Minibinder variants against a Mucilaginibacter plasmid stabilization protein

The target is the plasmid stabilization protein from Mucilaginibacter.

Target sequence: MAKEVILMPLALANYETIIEYLLSDWNEKVTNDFIKRFNQVCNFILDSPDIYPYIDKVKRVQRCVLTKHNVIYFVVTPDAVKILTIFDSRQNPEKLLSVF

Starting binder sequence: QNFEEVVAEFLGKLFKGKLGKKELKKELYIFKIKAVKALEKLAEEEDEENEEEPEELFDILRDFFLWFTSAVKKGDFSKVKKNINKFKKELAAR

Computed backbone of the complex, before any changes:
């Protein structure tokens, strides 16, 4: 059973970009609320990964909508939930193909 | 089936009878699947050019989902009732 969430390099970069945006265009409270929600969602994925839909059953990639504009794509391994990307759903979905 | 209907359906099962621990775990699992599907559908409808995009609605429903499932799993039904009341109040304010 997976015991941790690991942000892969692209997902970490996406996360940092979101944090910078929220600090710049909003404020610290909105940013901290996002961080708290992200952590809560990651913990929920760890607890119940199988409830999330697959987008690619061969590669076993699943998705979880985090916000209206952000979708988490992840894989479950025996040791960890590996977050591949935090995709902005306003982008061309063909960019997502280059990640997997 | 929208998110509010999914919640109402589960609450009916939760308070209608005395679910054993095994039955509660099963019903909570079914609820989680239906709730995730409803939230995903809501997000997709907004992506399909819905000009009124209440980001607050999605956030309210997601936050309730995370909190509610935790409270039910712990068996903290006073917290469940408080969260239901808070949820109804937040939706009515919209």
């Amino acid at each position: 059973m997976a015991k941790e969430v690991i942000l892969m390099p692209l997902a970490l970069a996406n996360y940092e970009t979101i944090i910078e945006y929220l600090l710049s265009d909003w404020n610290e409270k909105v940013t901290n609320d996002f961080i708290k929600r992200f952590n809560q969602v990651c913990n929920f994925i760890l607890d119940s990964p199988d409830i999330y839909p697959y987008i690619d059953k061969v590669k076993r990639v699943q998705r979880c909508v985090l916000t209206k504009h952000n979708v988490i794509y992840f894989v479950v391994t025996p040791d960890a939930v590996k977050i591949l990307t935090i995709f902005d759903s306003r982008q061309n979905p063909e960019k997502l193909l280059s990640v997997f | 089936q929208n998110f509010e209907e999914v919640v109402a359906e589960f609450l009916g099962k939760l308070f209608k009878g005395k679910l054993g621990k095994k039955e509660l775990k099963k019903e909570l699992y079914i609820f989680k699947i239906k709730a995730v599907k409803a939230l995903e559908k809501l997000a997709e409808e907004e992506d399909e050019e819905n000009e009124e995009e209440p980001e607050e609605l999605f956030d309210i429903l997601r936050d309730f989902f995370l909190w509610f499932t935790s409270a039910v799993k712990k068996g903290d039904f006073s917290k469940v009732k408080k969260n239901i009341n808070k949820f109804k109040k937040e939706l009515a304010a919209r």

Every structure and binding effect described here is a computed prediction, not a measurement.

1. Binder Glu55, in helix 3, rests against target Lys68 and hydrogen-bonds to target His69. How does p.Glu55Lys change binding relative to the starting design? Result: It erodes predicted binding, so the starting design remains the current lead. The variant cannot be placed reliably on the target, but a positive charge beside Lys68 would plausibly be repelled.

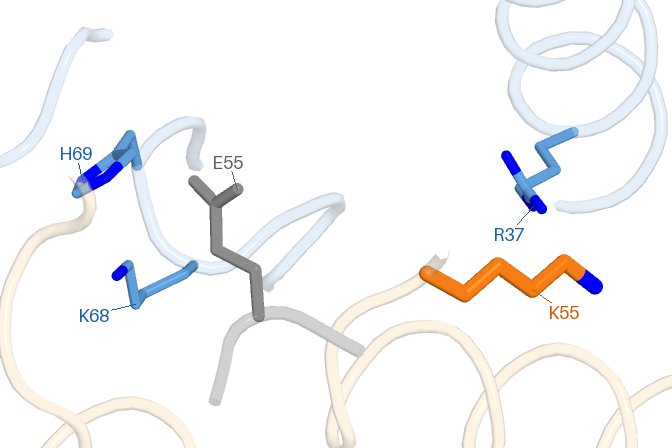
Close-up of p.Glu55Lys laid onto the earlier design's pose, with the old side chain in gray, the new one in orange and target Arg37, Lys68 and His69 in blue. Each close-up shows one of several predicted models, with close polar atoms joined by dashes; the discussion ignores those that don't recur across predictions.

2. Binder Arg62, in helix 3, lies against the like-charged target Arg37 and hydrogen-bonds to the backbone of target Leu66. Is p.Arg62Met better, worse or the same as the current lead? Result: Far better in the prediction, and the mutation is carried forward. Met62 gives up the hydrogen bond but still touches Arg37, which gains a salt bridge to binder Asp59. A nonpolar side chain probably relieves the repulsion while fitting against the arginine's hydrocarbon stem.

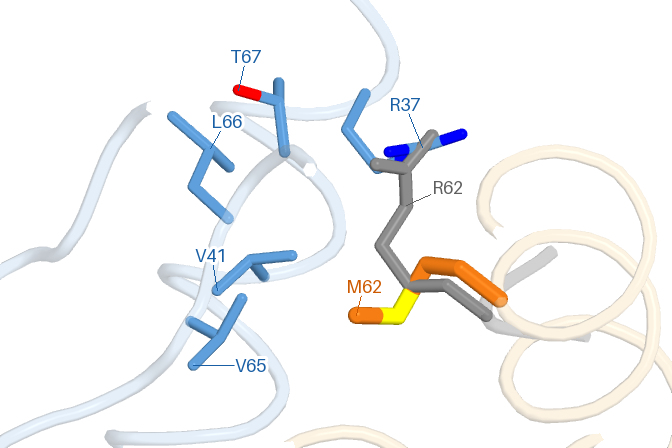
Mutation p.Arg62Met with target Arg37, Val41 and Leu66.

3. Binder Glu40, in helix 2, touches target Val65. If a binder differs from the current lead only by p.Glu40Phe, how does its affinity compare? Result: Predicted affinity is far lower, and Glu40 stays. No dependable arrangement of the complex emerges. The ring may be too bulky, and it cannot form the salt bridge to target Arg63 that glutamate makes in the starting design.

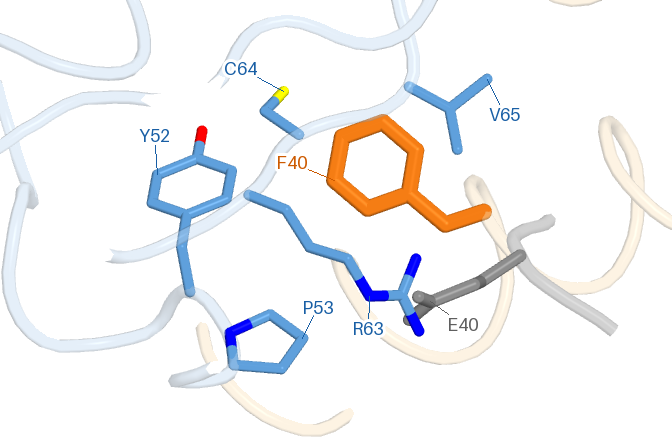
Mutation p.Glu40Phe with target Pro53, Arg63 and Val65.

4. Binder Glu46, in a loop, has no consistent target contact in the current lead. Is it true, as a colleague guesses, that p.Glu46Thr weakens binding? Result: No, computed binding is comparable, and the lead is unchanged. Thr46 reaches target Lys68, but this contact appears to add little.

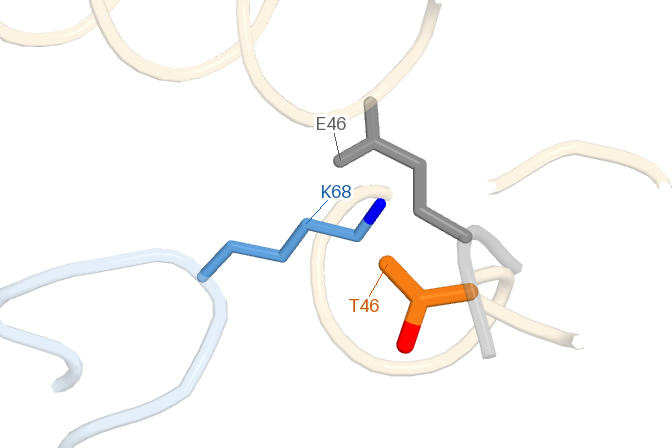
Mutation p.Glu46Thr with target Lys68.

5. Binder Met62 lies against target Arg37. What does p.Met62Glu do to binding? Result: It sharply erodes predicted binding, and Met62 stays. The variant has no trustworthy placement, even though its charge is opposite to that of Arg37. Position 62 seems to need nonpolar packing, and another acid near binder Asp59 and Asp63 may be costly to bury.

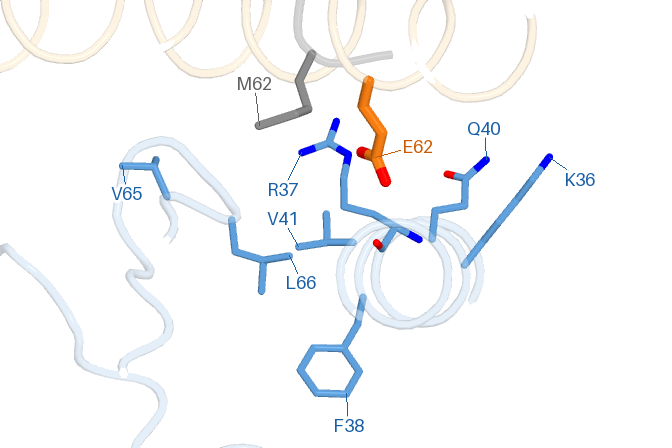
Mutation p.Met62Glu laid onto the earlier design's pose, with target Arg37, Val41 and Leu66.

6. Binder Glu55 sits against target Lys68. Does p.Glu55Gln bind better, worse or the same as the current lead? Result: About the same in the prediction, so Glu55 stays. Gln55 keeps the Lys68 contact. Taken with the lysine variant, this suggests that a negative charge is optional here, while a positive one is unwelcome.

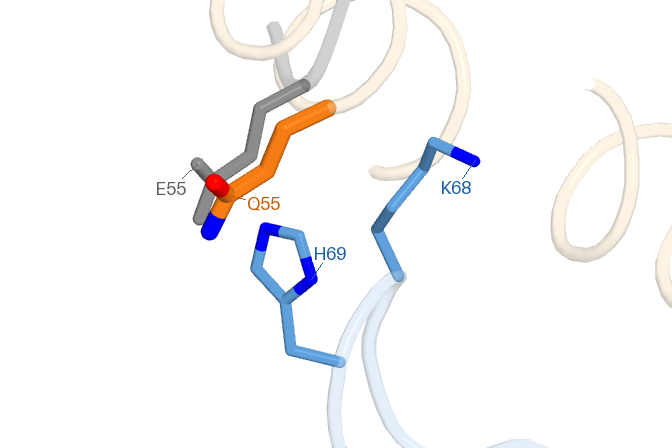
Mutation p.Glu55Gln with target Lys68 and His69.

7. Binder Pro54, in helix 3, only grazes target Lys68. Imagine the current lead with just p.Pro54Lys added: how does its affinity compare? Result: Predicted affinity is higher, and this becomes the current lead. Lys54 settles against Lys68, as do binder Glu51 and Ala43, the latter also gaining a backbone hydrogen bond to it. Since charge does not favor pairing lysines, the likelier explanation is that removing proline lets the helix and its neighbors fit around Lys68.

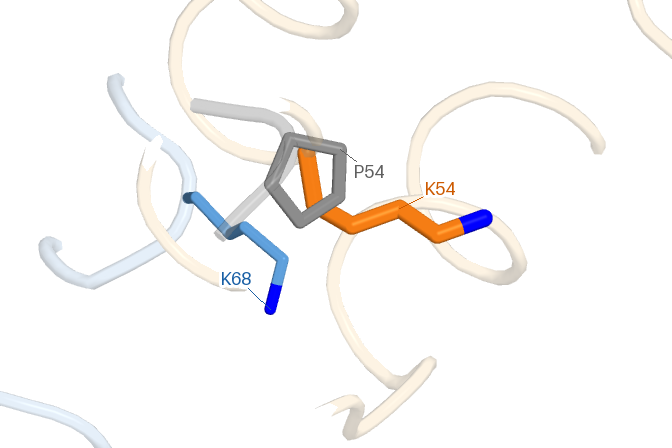
Mutation p.Pro54Lys with target Lys68.

8. Binder Met62 still contacts target Arg37. A colleague thinks p.Met62Leu binds more poorly than the current lead; is that so? Result: No, modelled binding is comparable, and Met62 is retained. Leu62 also touches Arg37, as binder Asp59 now does, and binder Glu40 gains a salt bridge to target Arg63. Either medium-sized nonpolar side chain apparently serves at position 62.

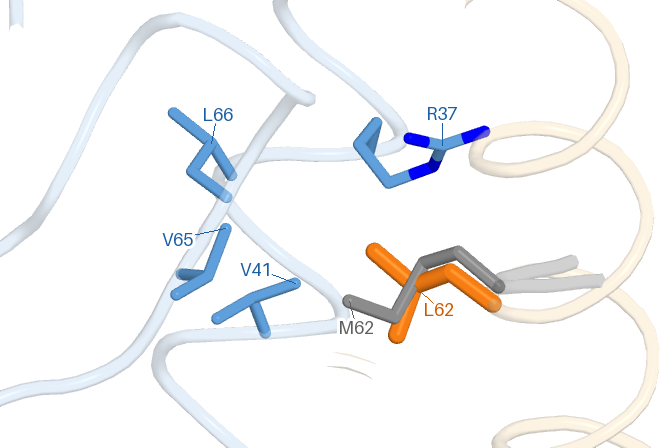
Mutation p.Met62Leu with target Arg37, Val41, Val65 and Leu66.

9. Binder Glu51, in helix 3, leans on target Lys68, forms a salt bridge with it and hydrogen-bonds to target His69. How does p.Glu51Trp change binding? Result: Predicted binding falls steeply, and Glu51 stays. Trp51 touches target Thr67 and Lys68 without those polar bonds, and binder Ala43 loses its packing against Lys68. A new salt bridge from binder Glu40 to target Arg63 seems unable to offset these losses.

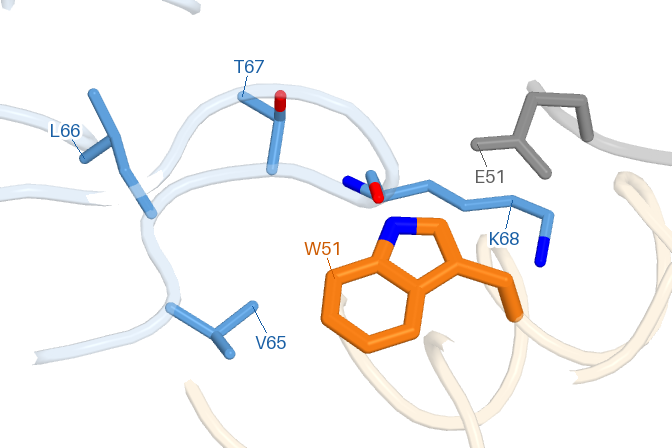
Mutation p.Glu51Trp, the old binder laid onto the new pose, with target Thr67 and Lys68.

10. Binder Thr69, in helix 3, meets target Phe44. Is p.Thr69Phe better, worse or the same for binding? Result: It is predicted to be worse than the current lead and is set aside. Phe69 reaches target Phe44 and Asp47, but binder Leu66 loses contact with Phe44. The larger side chain probably disrupts its neighbor's fit.

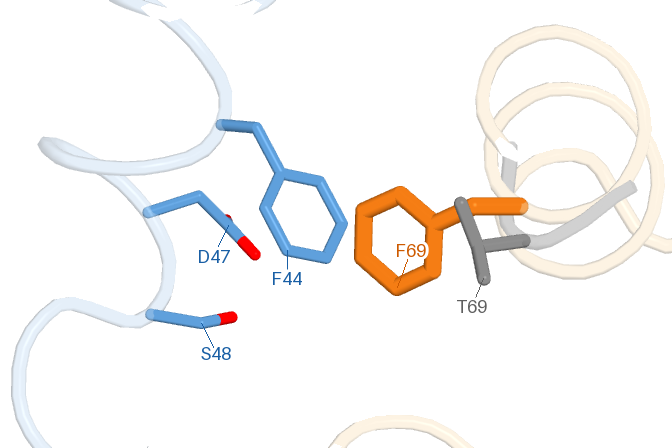
Mutation p.Thr69Phe with target Phe44, Asp47 and Ser48.

11. Binder Glu55 now touches target Lys68 and His69, with a hydrogen bond to the latter. With p.Glu55Phe as the only difference, how does affinity compare with the current lead? Result: Computed affinity is lower, so Glu55 stays. Phe55 touches both residues but lacks the hydrogen bond. Packing is also lost between binder Ala43 and Glu51 and target Lys68, and between binder Phe58 and target Leu66. A slimmer, polar side chain seems to suit this target loop better.

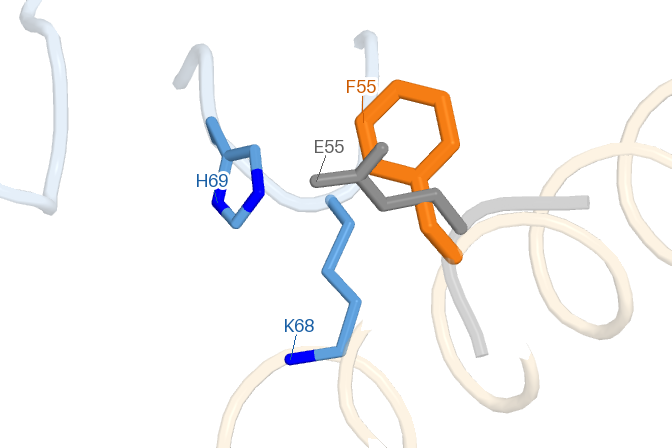
Mutation p.Glu55Phe with target Lys68 and His69.

12. Binder Trp67, in helix 3, makes no lasting contact with the target. Would you agree with a colleague that p.Trp67Asp weakens binding? Result: No, it is predicted to bind more strongly, and it becomes the current lead. Asp67 hydrogen-bonds to target Gln40. Elsewhere, binder Ala43 gains contact with target Val65, while binder Lys32 leaves target Phe44. The benefit may come from trading an idle ring for a small polar group that has a partner.

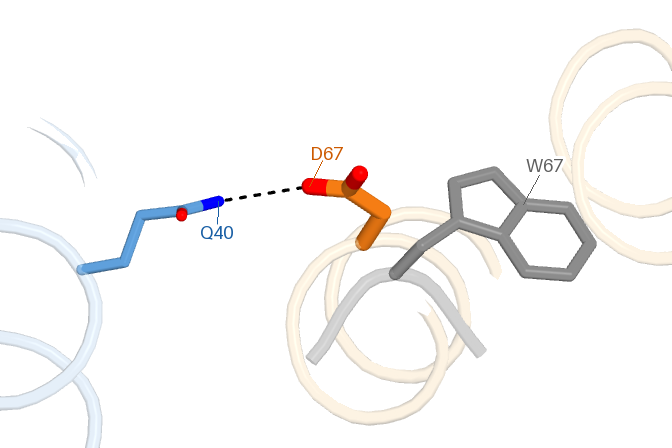
Mutation p.Trp67Asp with target Gln40.

13. Binder Ser70, in helix 3, just brushes target Phe44. Briefly, how does p.Ser70Phe affect binding? Result: It greatly weakens predicted binding, and Ser70 stays. The modelled complex is too uncertain to show new contacts. One possibility is that there is no room for another ring beside Phe44.

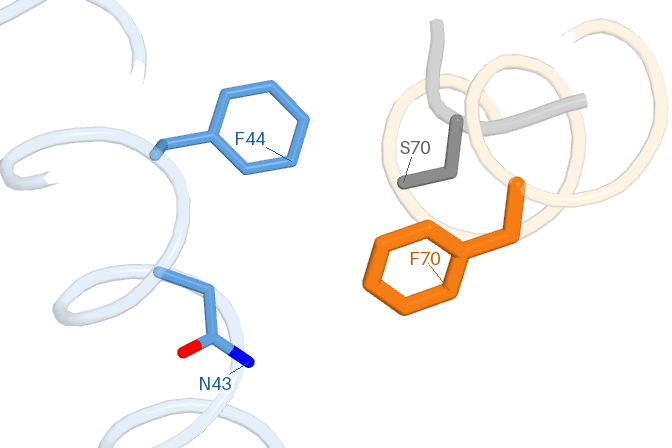
Mutation p.Ser70Phe laid onto the earlier design's pose, with target Asn43 and Phe44.

14. Binder Phe15, in helix 1, has no regular partner on the target. Is p.Phe15Leu better, worse or the same as the current lead? Result: Predicted binding is about the same, and the mutation is not kept. Leu15 likewise makes no stable target contact, which probably explains why the swap matters so little.

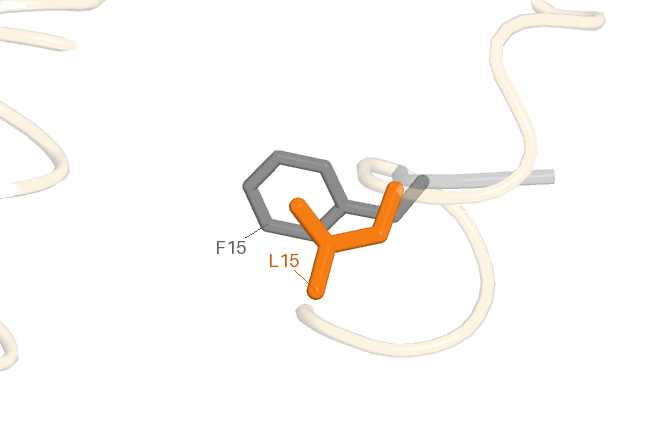
Mutation p.Phe15Leu, with no target residue near enough to draw.

15. Binder Phe65, in helix 3, rests on target Phe44. Suppose the current lead changes only by p.Phe65Gln: what happens to affinity? Result: It is predicted to be far lower, so Phe65 stays. No convincing bound arrangement is found. Polar glutamine is presumably a poor substitute for a ring that covers the hydrophobic surface of Phe44.

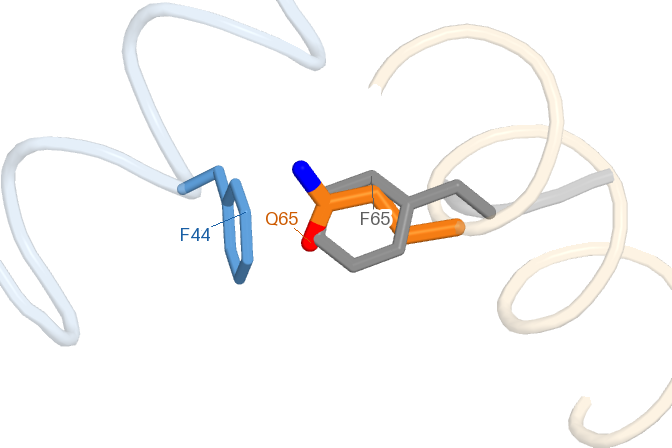
Mutation p.Phe65Gln with target Phe44.

16. Binder Ala43, in helix 2, nestles against target Val65 and Lys68, with a backbone hydrogen bond to the latter. Is a colleague's guess that p.Ala43Leu binds more poorly borne out? Result: Yes, predicted binding is weaker than the current lead's, and Ala43 stays. Leu43 touches both residues but loses the hydrogen bond. Also lost are binder Glu45's backbone hydrogen bond to Lys68, binder Lys54's contact with it, and binder Glu51's hydrogen bond to target His69. The added bulk may wedge the target loop away.

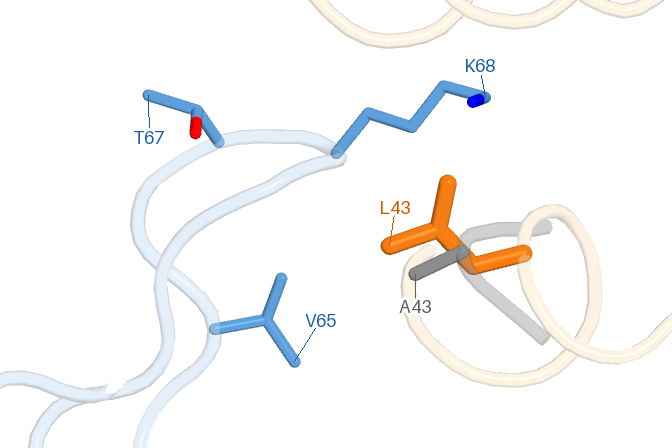
Mutation p.Ala43Leu with target Val65, Thr67 and Lys68.

17. Binder Leu66, in helix 3, fits among target Gln40, Val41 and Phe44. What does p.Leu66Phe do to binding? Result: It severely erodes computed binding, and Leu66 stays. Phe66 keeps those neighbors and adds target Arg37, but binder Phe58 parts from target Leu66 and binder Asp67 loses its hydrogen bond to Gln40. The ring probably overfills the space and shifts the helix.

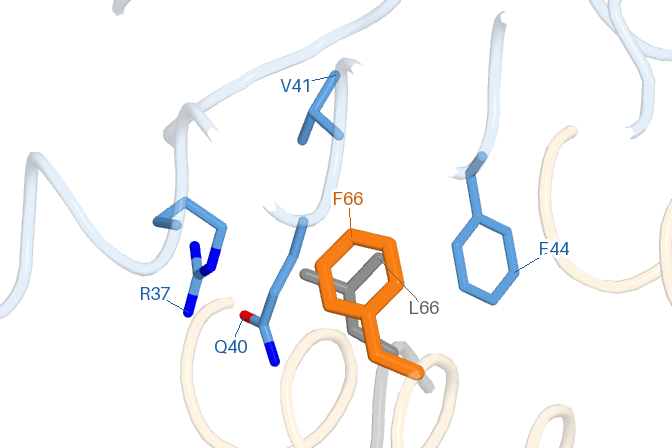
Mutation p.Leu66Phe with target Arg37, Gln40, Val41 and Phe44.

18. Binder Tyr29, in helix 2, lies against target Ile51. Does p.Tyr29Arg bind better, worse or the same as the current lead? Result: Much the same in the prediction, so Tyr29 is retained. Arg29 exchanges the Ile51 contact for a salt bridge to target Asp50, apparently an even trade.

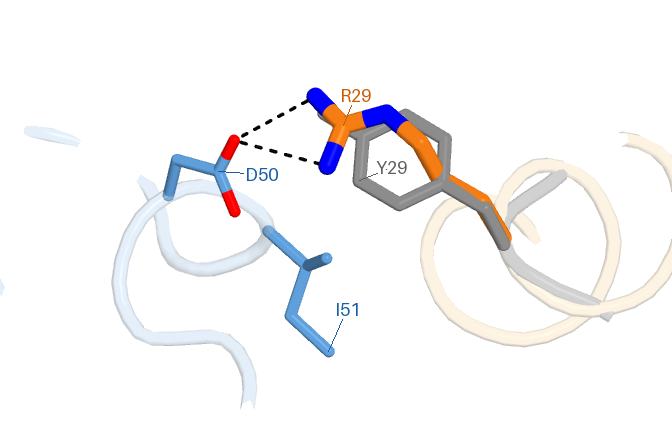
Mutation p.Tyr29Arg with target Asp50 and Ile51.

19. Binder Ser70 makes only glancing contact with target Phe44. Picture the current lead with p.Ser70Ile alone: how does its affinity compare? Result: Expected affinity is far lower, and Ser70 stays. Ile70 does press against Phe44, but binder Glu40 loses contact with target Pro53. These contacts hardly explain so large a drop, though the phenylalanine variant also points to a limit on size here.

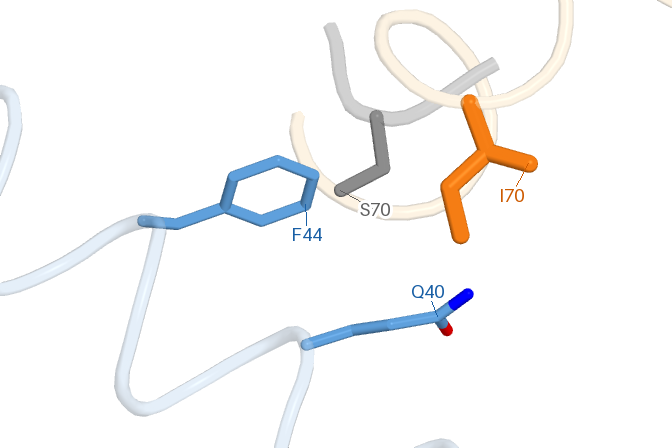
Mutation p.Ser70Ile, the old binder laid onto the new pose, with target Gln40 and Phe44.

The best design of the series carries p.Pro54Lys/p.Arg62Met/p.Trp67Asp. Its predicted binding is far better than that of the starting design, and its interface is modelled with confidence.

Final binder sequence: QNFEEVVAEFLGKLFKGKLGKKELKKELYIFKIKAVKALEKLAEEEDEENEEEKEELFDILMDFFLDFTSAVKKGDFSKVKKNINKFKKELAAR

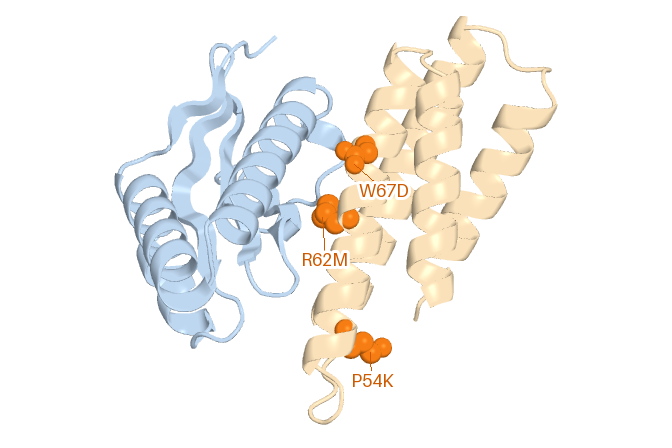
The whole final complex, with the target in pale blue, the binder in pale orange and the side chains that differ from the start as orange spheres.

What does this target want from a binder? The predictions favor a closely fitted nonpolar center with polar partners around it, carried by binder helices 2 and 3. At target Arg37, they favor methionine or leucine at binder position 62, with Asp59 and Asp63 supplying the salt bridges. Target Phe44 is well served by binder Phe65, Leu66 and Thr69, with a small Ser70 alongside, and target Gln40 by a hydrogen bond from binder Asp67.

Along target Val65 to His69, the favored binder keeps Glu40, Phe58, a small Ala43 and an acidic Glu51, with lysine in place of proline at 54 and glutamate or glutamine at 55. Binder Ile33 and Val36 cover target Ile51, and binder Lys32 and Lys73 pair with target Asp47, although these positions, like Phe58, are not varied here. Binder positions 15, 29 and 46 tolerate the substitutions tried.

The predictions argue against either charge at binder position 62, lysine at 55 and glutamine at 65. They also disfavor larger hydrophobic side chains at 40, 43, 51, 55, 66, 69 and 70, where added bulk often comes at the expense of contacts elsewhere in the interface.